Designing a minibinder against a Moorena DUF433 protein

The target is a DUF433 domain-containing protein from unclassified Moorena.

Target sequence: MSIQQITTEYIAIDPDYCYGKPRIAGTRMPVAAIAEMYLEMKESLEEIAHKYDLSLAQVHGAMAYYTKGNREQGTGNRE

Starting minibinder sequence: SSALSAKAISKVPEILIVAFSKKDLKGADVFDKIDELEDSLKDVSSPEEVAEKIIEIGKELGAEEEAEEAAEKAVEKIKEIEEE

Here is the predicted structure of the unmutated complex.
Amino acid sequence: MSIQQITTEYIAIDPDYCYGKPRIAGTRMPVAAIAEMYLEMKESLEEIAHKYDLSLAQVHGAMAYYTKGNREQGTGNRE
Amino acid sequence: SSALSAKAISKVPEILIVAFSKKDLKGADVFDKIDELEDSLKDVSSPEEVAEKIIEIGKELGAEEEAEEAAEKAVEKIKEIEEE
């Protein structure tokens, strides 16, 4: 199963909203915010999900999407 | 230009969510304040105005230290984006 199928189920990308930045579908939660809370602030995904009333599937989906995007960003994507 | 770009403004919700996660707040309250903030930002044209509104939210949530940090980060990011 491709990452885009998981992304479609849990992650919304809309060119007309937030410059096409990914967010958890049905919420205002940006993928980048979840990644920072988990990776930089060391919050567990369970804590993040509980705090913002999200499912574990949603937060795991966001991290999966972030990991793919972060790998592509490492190619020197600017601003 | 006279208005802040949508790209710059789009960074503000991310910064707030991360900053306020340090405080024991209800996520719904944070999202409600972000909604109010985004509506109020339609007419602002300076990073300093954005910072003022972030600080106001921090007072309402009882998270002033977190809001001051978020405001500083938001101003820095907005200026970086607008100056390029």
């Amino acid at each position: 199963m491709s990452i885009q199928q998981i992304t479609t189920e849990y992650i919304a990308i809309d060119p007309d909203y937030c410059y096409g930045k990914p967010r958890i579908a049905g919420t205002r939660m940006p993928v980048a915010a979840i990644a920072e809370m988990y990776l930089e602030m060391k919050e567990s995904l369970e804590e993040i999900a509980h705090k913002y009333d999200l499912s574990l599937a949603q937060v795991h989906g966001a991290m999966a999407y972030y990991t793919k995007g972060n790998r592509e960003q490492g190619t020197g994507n600017r601003e | 230009s006279s208005a802040l770009s949508a790209k710059a403004i789009s960074k503000v919700p991310e910064i707030l969510i991360v900053a306020f996660s340090k405080k024991d707040l209800k996520g719904a309250d944070v999202f409600d304040k972000i909604d109010e903030l985004e509506d109020s930002l339609k007419d602002v044209s300076s990073p300093e105005e954005v910072a003022e509104k972030i600080i106001e939210i921090g007072k309402e949530l009882g998270a002033e230290e977190e809001a001051e940090e978020a405001a500083e980060k938001a101003v820095e990011k907005i200026k970086e984006i607008e100056e390029e």

All structures and binding effects here are computed, not measured, and may be mistaken.

1. The first variant changes binder Ser5 to Asp and Phe31 to Tyr. Ser5 sits in a loop with no lasting target contact, while Phe31, in helix 2, rests against target Met29 and Tyr52. Predicted binding is essentially unchanged, so the starting design remains the current lead. Asp5 stays free, and Tyr31 adds contact with target Arg28 and a hydrogen bond to the Tyr52 backbone. That bond may only repay the cost of taking the hydroxyl out of water.

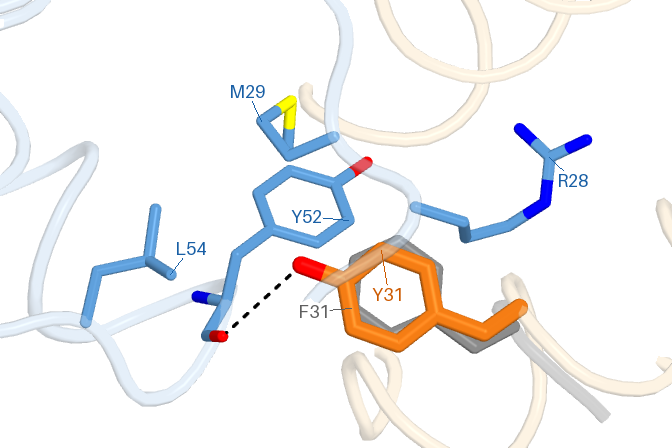
Phe31 to Tyr near target Arg28, Met29 and Tyr52, with the old side chain gray, the new one orange and target residues blue. Only one of the repeated predictions is pictured each time, with dashes for its possible hydrogen bonds; the text follows the consensus of the predictions, so the two can differ.

2. Binder Ile17 to Gly removes a helix 1 side chain that lies against target Met29, Pro30, Ala33, Met37 and Tyr52. Predicted affinity is greatly reduced, and no reliable bound structure emerges. Glycine probably leaves this hydrophobic patch uncovered and may also loosen the helix.

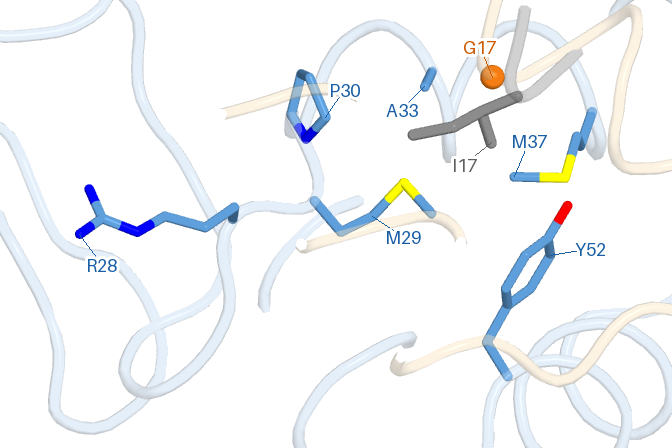
Ile17 to Gly, with target Met29, Pro30, Ala33, Met37 and Tyr52.

3. Binder Glu38 to Gln neutralizes a helix 2 residue that forms a salt bridge with target Arg28. The variant is expected to bind about as strongly as the current lead and is set aside. Gln38 only grazes target Tyr17, Cys18 and Arg28, suggesting that the salt bridge contributes little at this stage.

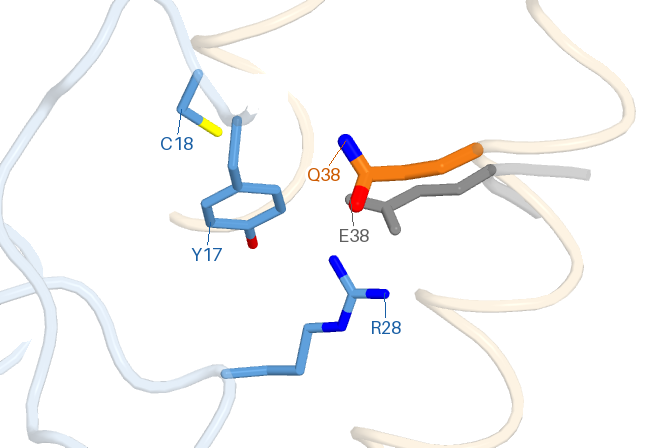
Glu38 to Gln, with target Tyr17, Cys18 and Arg28.

4. The binder receives Ala6 to Glu, where helix 1 touches target Tyr19. The computed outcome is no real change in binding, and alanine stays. Glu6 still touches Tyr19, which gains contact with binder Ser10 but loses it with binder Lys7, possibly an even trade.

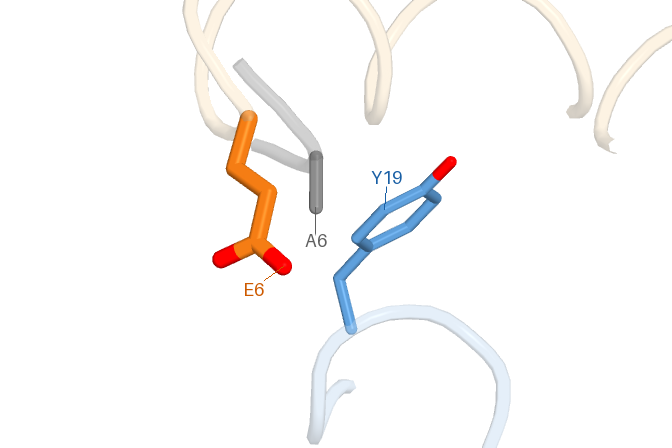
Ala6 to Glu, beside target Tyr19.

5. Binder Ile17 to Leu reshapes the side chain facing target Met29, Pro30, Ala33, Met37 and Tyr52. With leucine in place, modelled binding is stronger, and this variant becomes the current lead. Leu17 gives up Ala33 and Met37 but keeps the other partners and the backbone hydrogen bond to Tyr52, which binder Val30 now also touches. Leucine may fit more comfortably or help through its greater preference for helices, so touching more residues is not always an advantage.

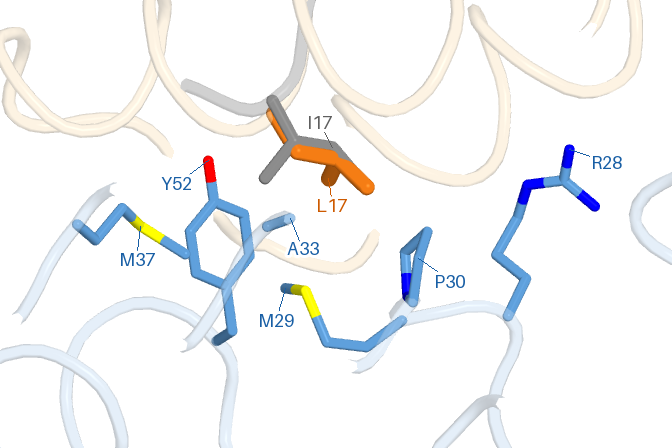
Ile17 to Leu, with target Met29, Pro30, Ala33, Met37 and Tyr52.

6. Binder Val18 to Leu enlarges a helix 1 residue nestled among target Ala33, Glu36, Met37 and Met41. Predicted binding falls sharply. The complex cannot be modelled with confidence, but a plausible reading is that the space suits valine and cannot take a longer side chain.

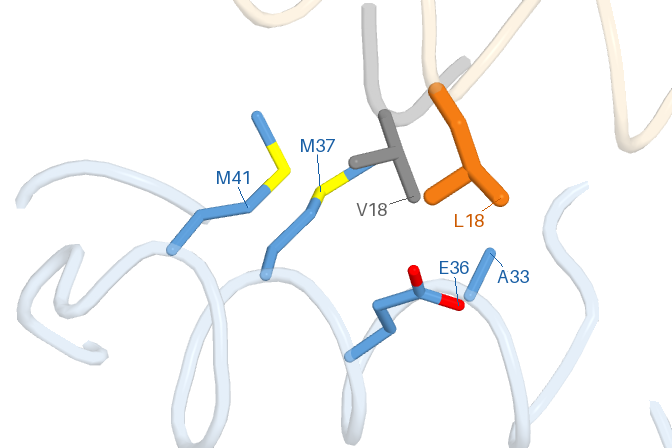
Val18 to Leu, with target Ala33, Glu36, Met37 and Met41.

7. Binder Val30 to Ser puts a small polar residue where helix 2 leans on target Tyr52. Computed affinity is reduced, so valine stays. Ser30 makes no lasting target contact, and although binder Phe31 now reaches target Thr27, this apparently does not make up for the lost nonpolar contact with the tyrosine.

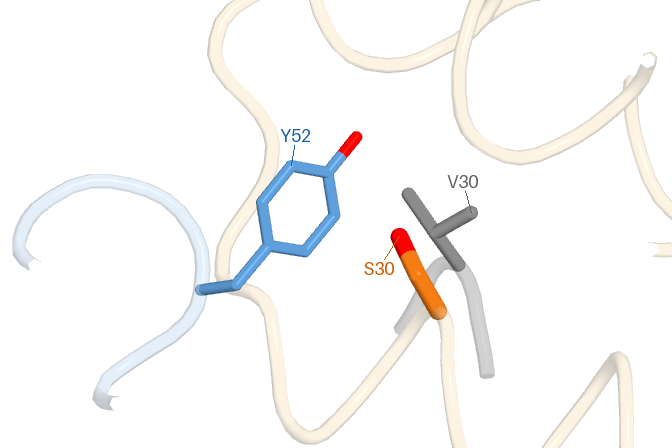
Val30 to Ser, beside target Tyr52.

8. This variant combines binder Val18 to Leu with Ser21 to Ala. Val18 meets target Ala33, Glu36, Met37 and Met41. Ser21, a turn along helix 1, touches target Met37 and Tyr52 and hydrogen bonds to Glu43, with backbone bonds to Lys51 and Tyr52. The variant is predicted to bind far less strongly than the current lead and has no dependable bound structure. Leu18 alone causes a large loss, so this says little about Ala21.

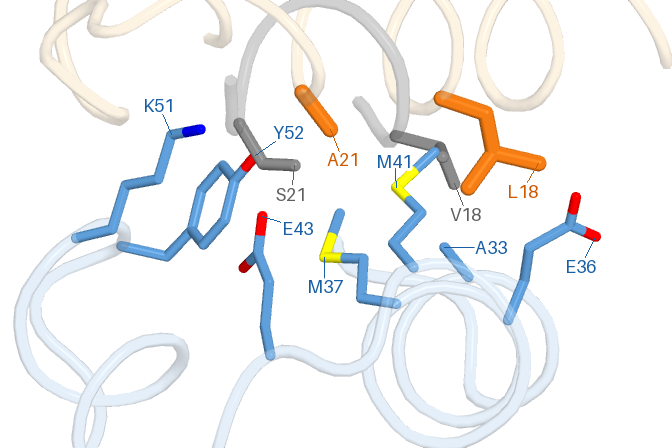
Val18 to Leu and Ser21 to Ala, with target Ala33, Met37, Met41, Glu43 and Tyr52.

9. Binder Val18 to Met changes the residue touching target Ala33, Glu36, Met37 and Met41 to a flexible, unbranched one. The expected outcome is a steep decline in binding, with the binder's placement uncertain. Flexibility apparently does not rescue a longer side chain here.

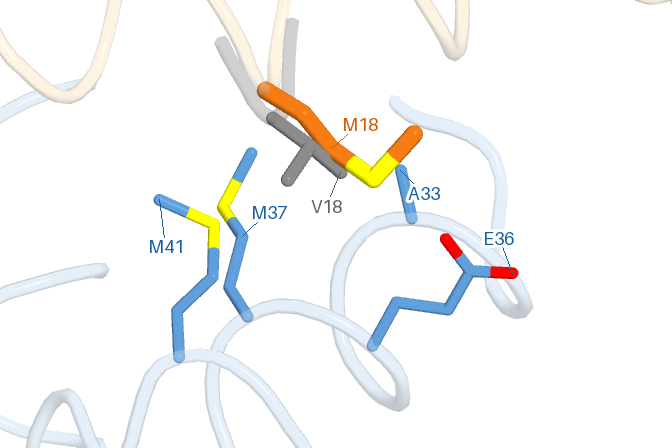
Val18 to Met, with target Ala33, Glu36, Met37 and Met41.

10. Binder Phe20 to Lys replaces a helix 1 aromatic residue that only brushes target Tyr52. With lysine in place, predicted binding is far weaker, and no credible complex emerges. The target contacts do not explain this. Phe20 may support the binder's own fold, a role that a charged residue would fill poorly.

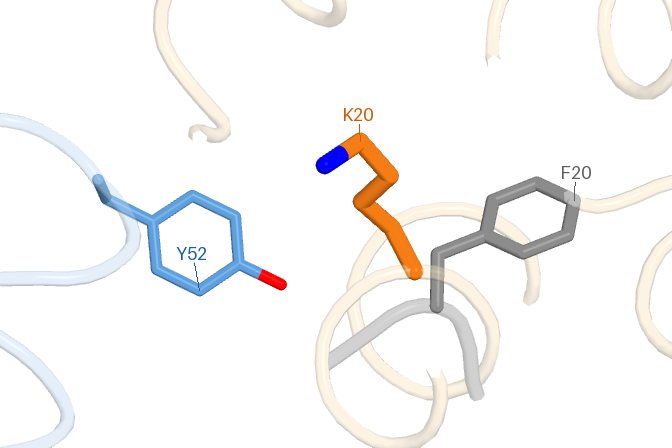
Phe20 to Lys, beside target Tyr52.

11. Binder Pro13 to Glu in helix 1 comes with Lys73 to Leu in helix 4. Neither original residue touches the target consistently. Modelled binding is about the same, and neither replacement is kept. Glu13 forms a salt bridge with target Arg28, while Leu73 makes no stable contact. Binder Glu14 now lies near target Glu36, so repulsion there may offset the new attraction.

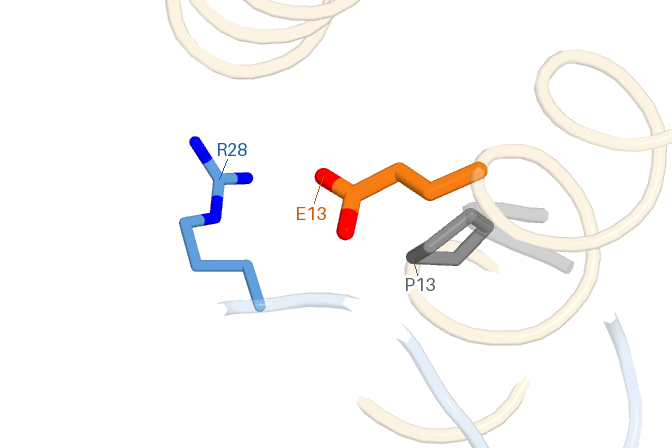
Pro13 to Glu, beside target Arg28.

12. Binder Val18 to Thr is paired with Lys22 to Ala. Both original helix 1 residues touch target Met41, and Val18 also meets Ala33, Glu36 and Met37. Predicted affinity is greatly reduced, with no trustworthy bound structure. Threonine has roughly valine's shape, so its hydroxyl may be unwelcome beside the methionines, but the loss of Lys22 could also be responsible.

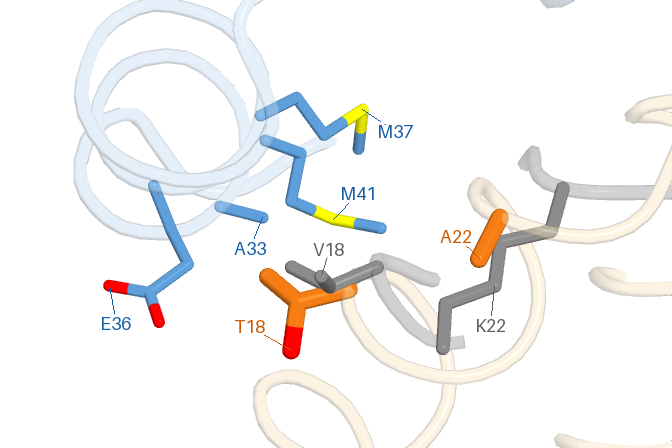
Val18 to Thr and Lys22 to Ala, with target Ala33, Glu36, Met37 and Met41.

13. This variant carries binder Ser10 to Ala and Gly27 to Ala. Ser10, in helix 1, touches target Lys21, and Gly27, in helix 2, shares a backbone hydrogen bond with target Lys51. The variant is expected to bind more strongly and becomes the current lead. Ala10 meets target Cys18, Ala27 trades the hydrogen bond for contact with target Tyr52, and binder Asp35 settles against target Arg28. Both alanines add nonpolar surface and may steady their helices, though their contributions cannot be separated.

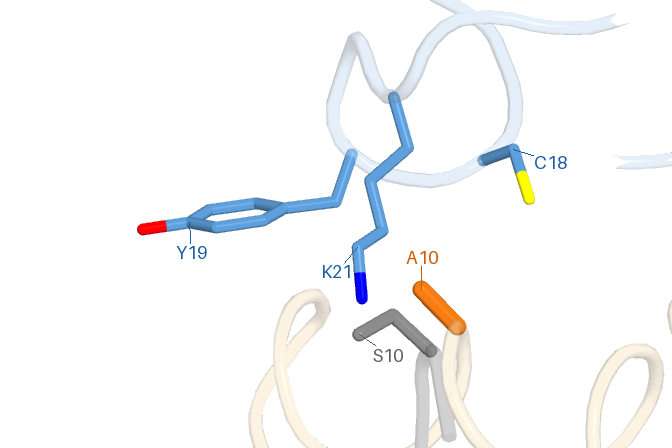
Ser10 to Ala, with target Cys18, Tyr19 and Lys21.

14. The binder receives Leu25 to Phe, at a loop position that skims target Lys51. The computed outcome is a decline in binding, so leucine stays. Phe25 only grazes target Lys51 and Tyr52, while binder Glu14 and Val30 lose their packing against target Lys21 and Tyr52, and binder Glu38 loses its salt bridge with target Arg28. The bulkier ring may shift the binder while offering little in return.

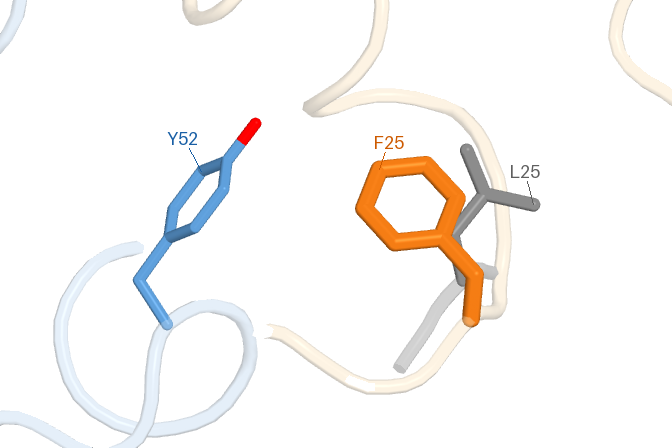
Leu25 to Phe, beside target Tyr52.

15. Binder Leu17 to Ile comes with Ser21 to Ala. Leu17 lies against target Met29, Pro30 and Tyr52, and Ser21 touches target Met37 and Tyr52 and hydrogen bonds to Glu43. With both in place, predicted binding is far weaker than for the current lead. Ile17 regains target Ala33, while Ala21 keeps the packing and backbone bonds but loses the bond to Glu43. That loss probably matters, although the variant also undoes a favorable replacement, so Ala21 cannot take all the blame.

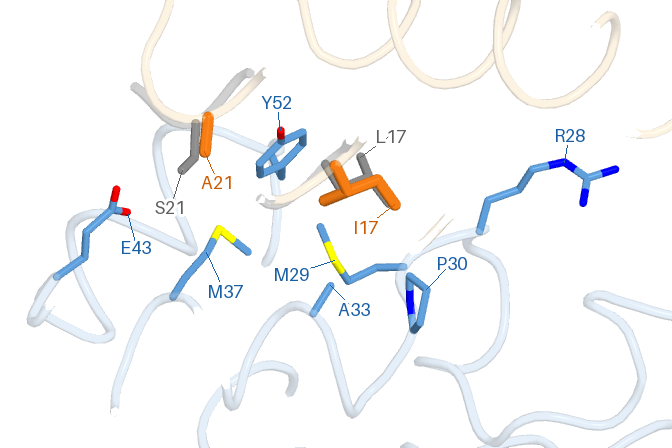
Leu17 to Ile and Ser21 to Ala, with target Met29, Pro30, Ala33, Glu43 and Tyr52.

16. Binder Asp35 to Pro replaces a helix 2 residue that rests against target Arg28 and forms a salt bridge with it. Predicted binding improves, and this variant becomes the current lead. Pro35 still touches Arg28 without the charge pairing, binder Ile34 joins it there, and binder Glu38 settles against target Tyr17. Proline usually disrupts helices, but here it may adjust the backbone in a way that brings its neighbors closer to the target.

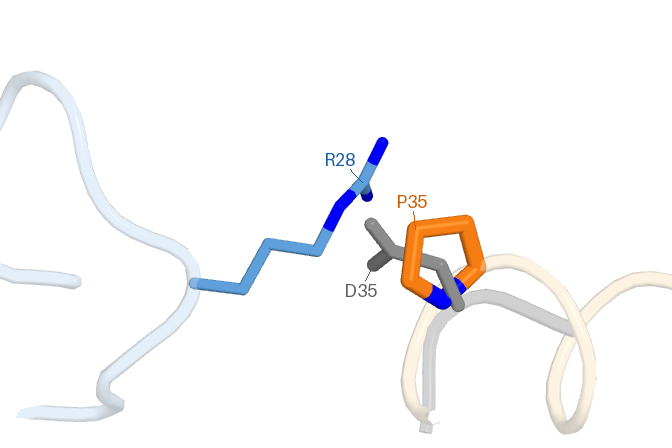
Asp35 to Pro, beside target Arg28.

The best design overall is variant 16, which carries Ser10 to Ala, Ile17 to Leu, Gly27 to Ala and Asp35 to Pro. It is predicted to bind far more strongly than the starting design, and its interface is modelled with confidence.

Final sequence: SSALSAKAIAKVPEILLVAFSKKDLKAADVFDKIPELEDSLKDVSSPEEVAEKIIEIGKELGAEEEAEEAAEKAVEKIKEIEEE

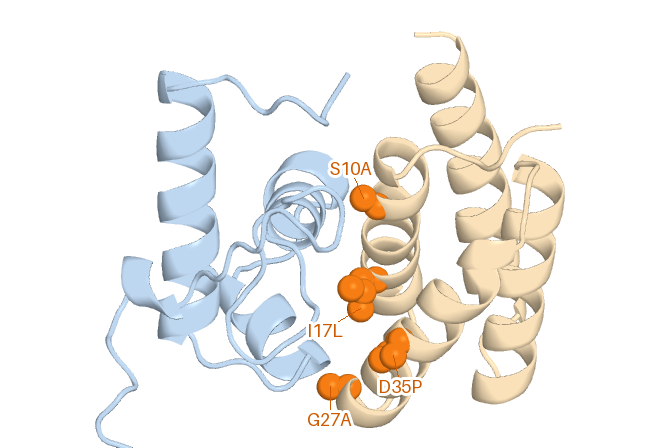
The final complex, with the target pale blue, the binder pale orange and side chains that differ from the start as orange spheres.

The predictions favor a binder whose first helix fits closely over the target's hydrophobic surface around Met29, Pro30, Met37, Met41 and Tyr52. At binder position 17, leucine is preferred to isoleucine, and glycine fares much worse. Position 18 appears to need a compact, nonpolar side chain, since every variant lacking its valine loses heavily. Position 21 is best left as serine, which can bond to target Glu43, although it is never replaced alone.

Around this center, the predictions favor the alanine pair at binder positions 10 and 27, nonpolar Val30 against target Tyr52, and Pro35 beside target Arg28. Binder position 31 accepts phenylalanine or tyrosine. Salt bridges to Arg28 seem to matter less than close packing, as variants that add or remove one directly are neutral or, with Pro35, better. The changes to avoid are longer side chains at binder position 18, a small polar residue at 30, phenylalanine at 25, and lysine in place of Phe20, a residue that appears important despite hardly meeting the target.